# Design review: a minibinder against an FlxA-like protein

The starting design is a 79-residue minibinder set against a helical surface of an FlxA-like protein from Comamonadaceae. All structures and outcomes here are a model's predictions, and none has been checked by experiment.

Target: MQVSLSSSTGSAVSSTAASDIAKLQKQLMSLVDELKSVATSDMDAKAKKEKVKLLQAQIQMVQAQISAIQRARQQAQQEVQSRKAEAASAQRRATERQTASPGSQLDTFA

Starting binder: SVEQAIRFIDGMGLAIVVLAEAEGPSQYSVEDVRRRIERNVDWVRENFPLSPEEEERFLREARRIIRKYERIFRRLRAA

The predicted pose of the binder on its target:
């Protein structure tokens, strides 16, 4: 578990996270290539089972690391968009107050 | 890349079949093999950045890979 992963990397997270994901994806594909090599080898069936099982566990750990980084990126993007929407809504209300103040007699309709 | 995503699914399909063979293929259904490969397809869709065109190609190739390993596994069960 990487406890400190997200604390220091606000806006820079997208370039650092992309670099980390690229490294993990490369590691993932290396494990997959090794798994294919073991699976197609002539080694004893019990030995093959144990190696494939170990490699699958390693692959699952790398998958979990990638998923964790992607989830953190999505949460950060969601927070930025929420603050942006909040700011836009607040600005609209402020503008509405300014126009309402000078035209407090807004009798536009029947 | 989409090529890496396809290679990943093929590798995971191979691993699932190898383990099922080693443990005794009669313990697993063809549906179990399909479902386990599909979980990895879903993971790729969530975690690999694919354009709409790349995703369409990936899903087409993933279906082909799933059918391949279902066929291989059916033969293992029959033997």

The binder's first helix runs from target M29, past V32 and L35, to K49, with binder R7 and D10 forming salt bridges to target D33 and K36. Its second helix meets target Q63, I66, S67 and Q70. Each trial alters the template, meaning the best design so far.

## 1. L19I+A22R

In the first helix, binder L19 lies against target K49, V52 and K53, and binder A22 touches K49. Against the template, the variant loses heavily on predicted affinity.

The model cannot place it reliably, so new contacts are unknown. Arginine may be repelled by the nearby target lysines, and isoleucine, branched near the backbone, may fit poorly.

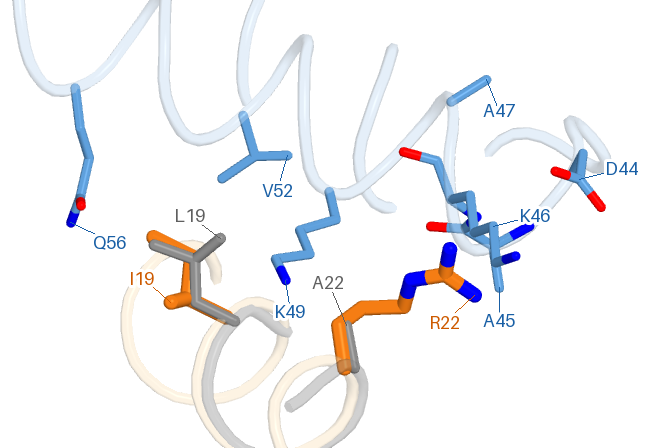
L19I+A22R laid onto the template's pose near target A45, K49, V52 and Q56, with old side chains gray, new ones orange and target residues blue. The close-ups each come from a single predicted structure, whose polar contacts are dashed; only those that persist from model to model count as bonds in the text.

## 2. F8W+R36G

Binder F8, in the first helix, rests on target L28, M29, V32 and Q63, while binder R36, in the second, has no lasting hold on the target. The variant is predicted to engage far less strongly than the template.

W8 loses target M29, and G36 stays out of contact, though binder N47 gains a hydrogen bond to target S67. The larger ring may fit badly, or glycine may destabilize the helix.

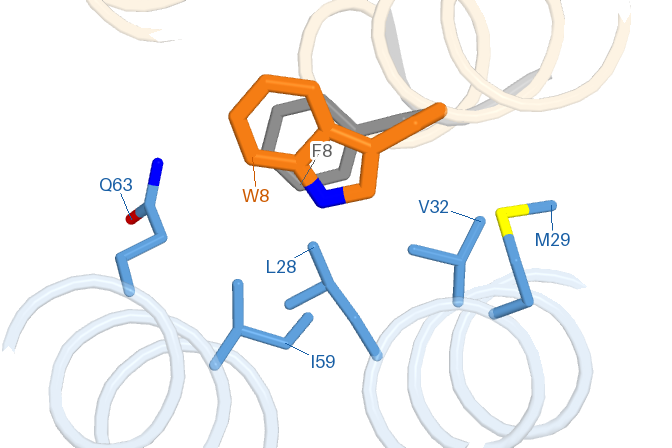
F8W with target L28, M29, V32, I59 and Q63.

## 3. G11A+A15G

In the first helix, binder G11 grazes target V32, L35 and K36, and binder A15 contacts target L35 and Q56. Compared with the template, the pair produces roughly equivalent modelled binding, and the template stays.

A11 settles against target V32, G15 only skims the surface, and binder D10 loses its packing against target K36. Adding one methyl group may offset removing another.

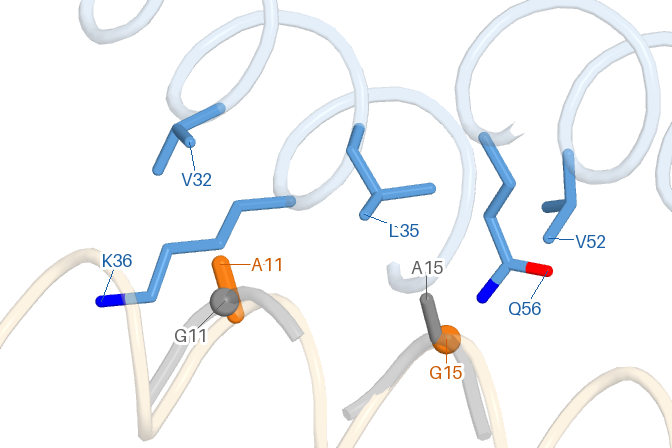
G11A+A15G with target V32, L35, K36, V52 and Q56.

## 4. F8Y+N47H

Binder F8 covers target L28, M29, V32 and Q63. Binder N47, in the second helix, touches target I66 and makes a backbone hydrogen bond to Q70. With these changes, predicted binding appears greatly diminished.

Y8 hydrogen-bonds to target Q63. H47 bonds to S67 and touches Q70, but gives up I66 and the backbone bond. Binder V18 also loses target K48, and binder L19 and E23 lose K49, suggesting a shift along the helix that the new bonds cannot repay.

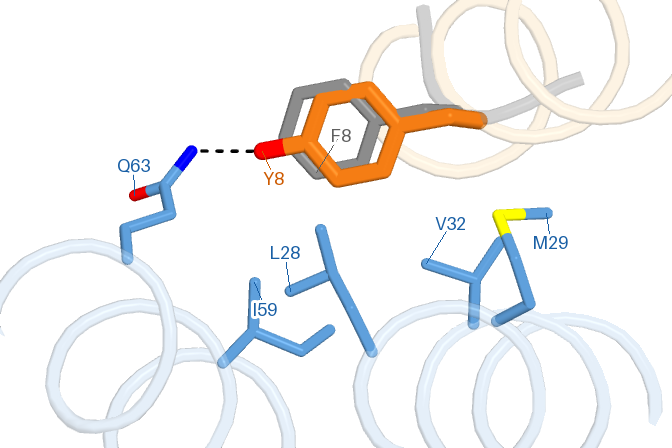
F8Y with target L28, M29, V32, I59 and Q63.

## 5. A15G+A22L

Binder A15 sits against target L35 and Q56, and binder A22 reaches only target K49. Relative to the template, predicted binding improves, and this variant becomes the template.

L22 spans target A45, K48 and K49, and the G15 backbone hydrogen-bonds to target Q56. Binder D10 loses target K36, salt bridge included, and binder V18 loses target K48. Leucine plausibly covers the lysines' hydrocarbon stems while glycine permits a close approach, but their contributions are not separated.

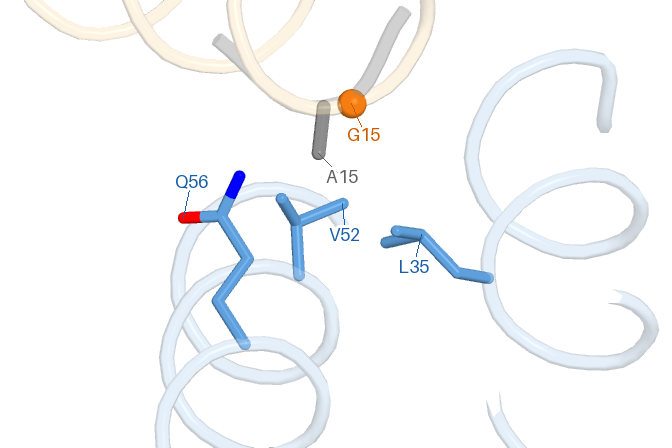
A15G with target L35, V52 and Q56.

## 6. L19K+E23Q

Binder L19 now rests on target V52 and K53, while E23, a turn further along, brushes target K49 and K53. The variant loses to the template by a wide margin in predicted affinity.

K19 only grazes target V52 and Q56, and Q23 lies against K49. Weaker hydrophobic contact and a more positive charge beside the target's lysines are both likely costs.

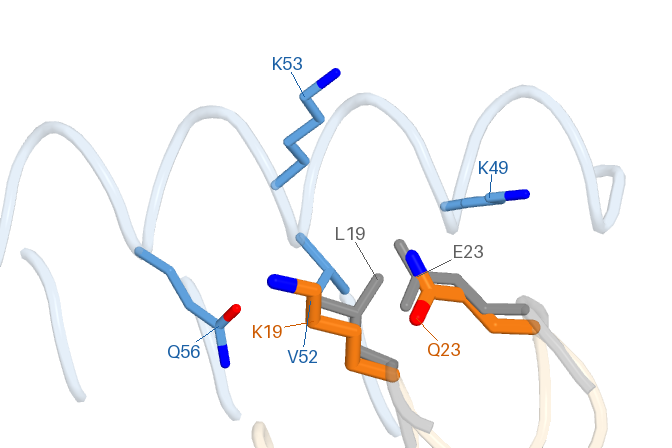
L19K+E23Q with target K49, V52, K53 and Q56.

## 7. Q4M+V18T

Binder Q4, early in the first helix, now scarcely reaches target M29, and binder V18 contacts target A39. The variant is predicted to engage more strongly than the template, and both changes are carried forward.

M4 lies across target Q25 and M29, while T18 keeps A39. Methionine's flexible, nonpolar chain offers a plausible explanation, although threonine may also contribute.

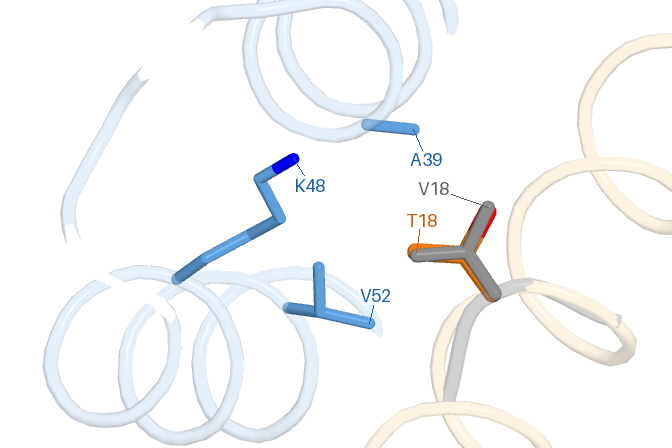
V18T with target A39, K48 and V52.

## 8. M12R+R45L

Binder M12, in the first helix, touches target I59, while binder R45, in the second, makes no persistent contact. The pair produces modelled binding about equivalent to the template's and is not adopted.

R12 keeps I59 and hydrogen-bonds to target Q56 and Q63, while L45 stays clear. Binder F8 gains target I59, and binder D10 regains its salt bridge to target K36. The cost of taking charged groups out of water may cancel these gains.

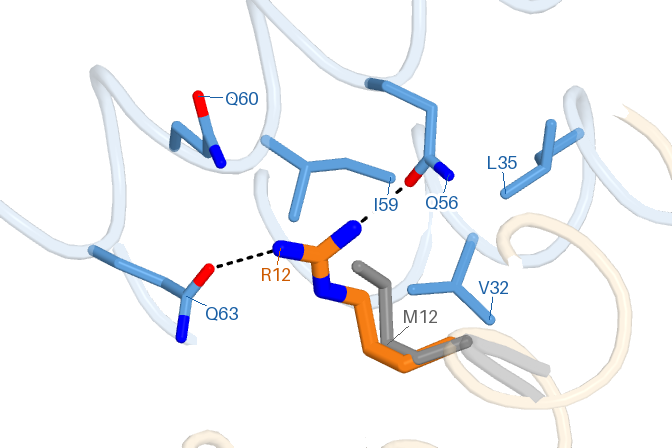
M12R with target V32, L35, Q56, I59, Q60 and Q63.

## 9. G11A+N40Q

Binder G11 skims target V32, L35 and K36, and binder N40, in the second helix, hydrogen-bonds to target Q63. With these changes, predicted binding appears essentially unaffected, and the template stands.

A11 contacts target V32 and K36, and Q40 preserves the bond. Binder F8 loses target Q63 and binder F48 loses target Q25, so gains and losses may balance.

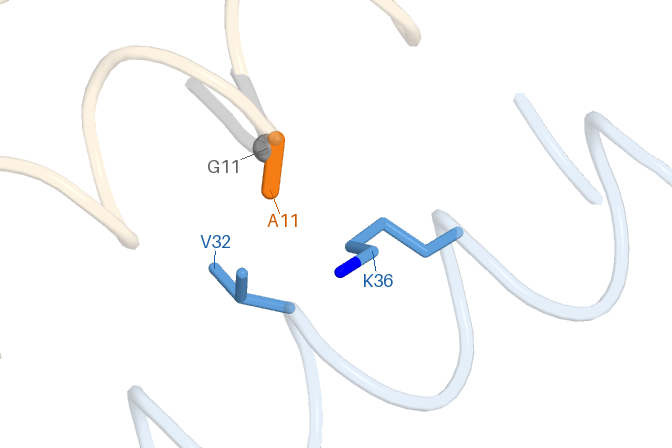
G11A with target V32 and K36.

## 10. L19V+W43L

Binder L19 contacts target V52 and K53. Binder W43, in the second helix, covers target L28, Q63 and I66 and hydrogen-bonds to S67. Relative to the template, predicted binding deteriorates.

V19 keeps its partners, but L43 retains only Q63. The hydrogen bonds from binder G15 and N40 disappear, despite gains elsewhere that include a salt bridge from binder E23 to target K53. Leucine probably cannot replace tryptophan's broad ring, though the shorter valine may share the cost.

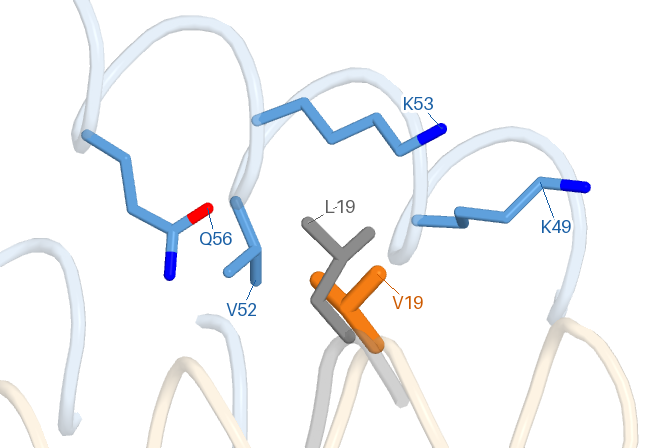
L19V with target K49, V52, K53 and Q56.

## 11. G15E+E23D

The backbone of binder G15 bonds to target Q56, and binder E23 lightly touches target K49 and K53. The variant roughly ties with the template on predicted affinity and is not kept.

E15 lies against target L35 and Q56 without the backbone bond. Binder D23 and D10 form salt bridges to target K49 and K36 respectively. These may compensate for the lost bond, and position 15 appears to have room for a side chain.

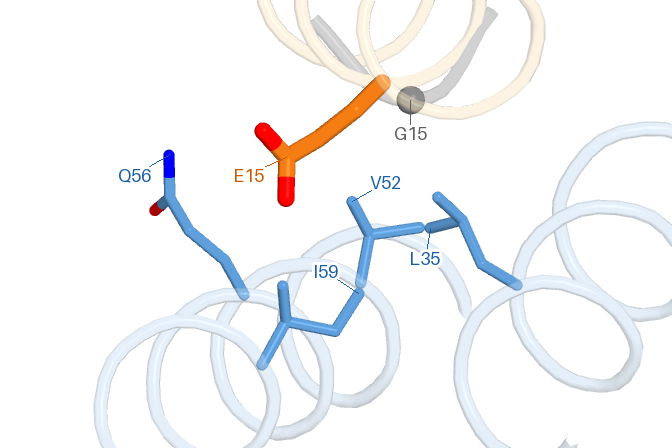
G15E with target L35, V52, Q56 and I59.

## 12. E23R+F48W

Binder E23 sits at the edge of target K49 and K53, while binder F48, in a loop, touches target Q25. The variant is expected to engage far less strongly than the template.

No dependable binding arrangement emerges, so contacts cannot explain the result. Reversing the charge beside the lysines could cause repulsion, or tryptophan could crowd the loop.

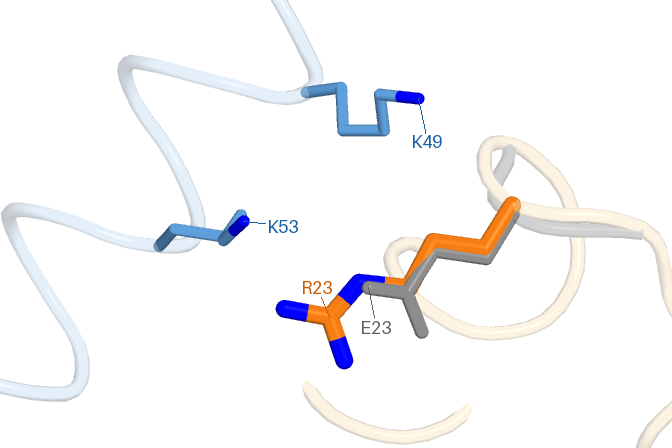
E23R laid onto the template's pose beside target K49 and K53.

## 13. F8Y+L22V

Binder F8 rests on target L28, M29, V32 and Q63, and binder L22 spans target A45, K48 and K49. Compared with the template, the pair produces looser predicted binding.

Y8 again bonds to Q63. V22 falls short of A45, though binder T18 picks up target K48. Lost reach may matter, and since both F8Y variants decline, the hydroxyl may be awkward in this largely nonpolar site.

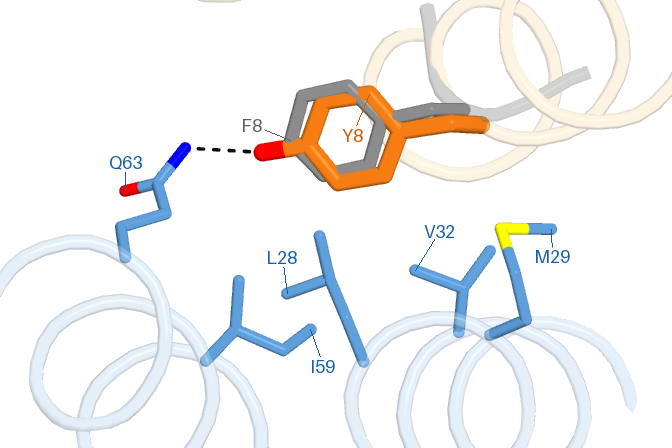
F8Y with target L28, M29, V32, I59 and Q63.

## 14. F8Q+L22N

Binder F8 again starts against target L28, M29, V32 and Q63, and binder L22 against target A45, K48 and K49. With these changes, modelled binding appears diminished.

Q8 retains only L28 and N22 only K49, while binder T18 gains target K48. The polar amides probably leave too much hydrophobic surface uncovered.

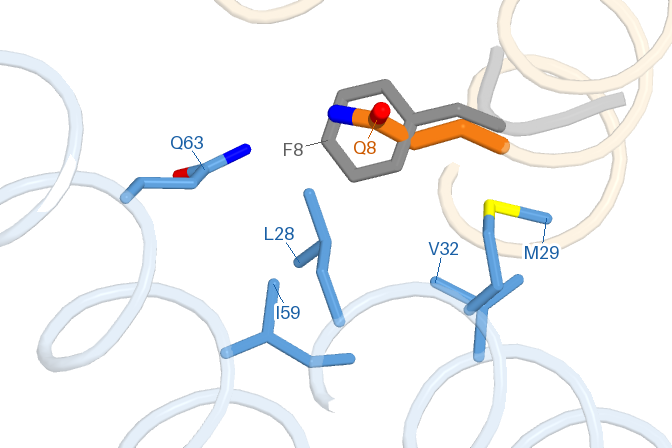
F8Q with target L28, M29, V32, I59 and Q63.

## 15. L19Q+W43S

Binder L19 lies on target V52 and K53, while binder W43 covers target L28, Q63 and I66 and bonds to S67. Relative to the template, predicted binding weakens.

Q19 merely brushes target V52 and Q56, and S43 is left with a hydrogen bond to Q63. Binder F8, N47 and F48 find new contacts, but these apparently cannot replace the lost nonpolar packing.

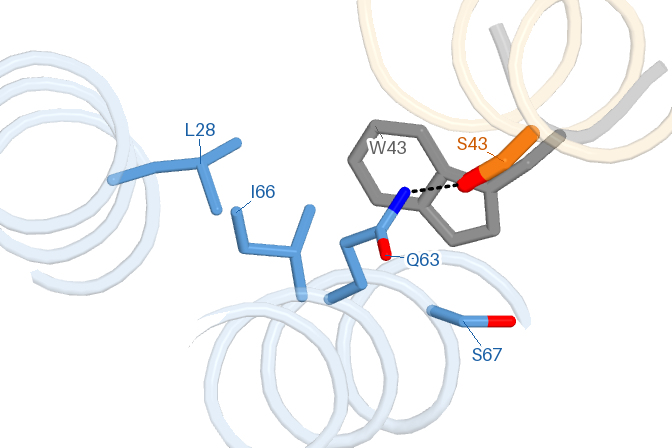
W43S with target L28, Q63, I66 and S67.

## 16. L22I+E46D

Binder L22 contacts target A45, K48 and K49, while binder E46, in the second helix, has no regular target partner. The variant about ties on predicted affinity, so the template remains.

I22 keeps the same partners, and D46 just grazes target Q74. A nonpolar side chain of leucine's size seems sufficient at position 22, even with different branching.

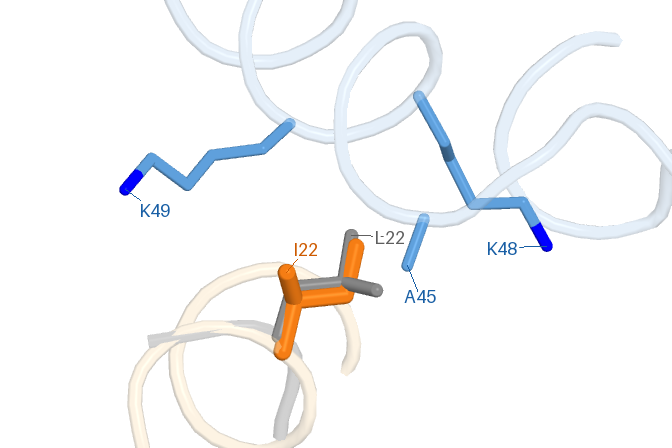
L22I with target A45, K48 and K49.

## The resulting design and what the target wants

The best design is the trial 7 variant, carrying Q4M+A15G+V18T+A22L. It is predicted to bind far better than the start, with a confidently modelled interface.

Final binder: SVEMAIRFIDGMGLGIVTLAELEGPSQYSVEDVRRRIERNVDWVRENFPLSPEEEERFLREARRIIRKYERIFRRLRAA

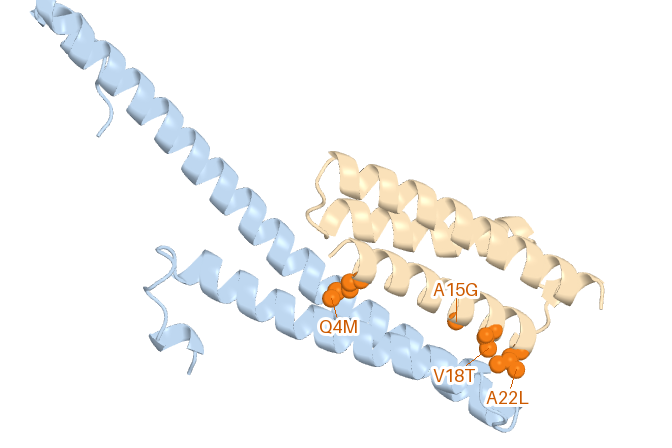
The final complex, with the target pale blue, the binder pale orange and side chains that differ from the start as orange spheres.

Every change was tested in a pair, so preferences at single positions are inferences. The predictions favor a hydrophobic stripe along the binder's first helix: methionine at 4 against target Q25 and M29, phenylalanine at 8 over L28, M29 and V32, leucine at 19 against V52 and K53, and leucine or isoleucine at 22 across A45, K48 and K49. In the second helix they favor tryptophan at 43, which both covers target L28 and I66 and bonds to S67. Every variant replacing binder F8, L19 or W43 fares worse in the model.

Polar support comes from binder R7, N40 and N47, which pair with target D33, Q63, and S67 and Q70 respectively. Binder positions 11, 12, 15 and 18 appear more tolerant. The predictions argue against positive charge at binder positions 19, 22 and 23, which face the target's lysines, and against trading well-fitted hydrophobic contact for an extra hydrogen bond.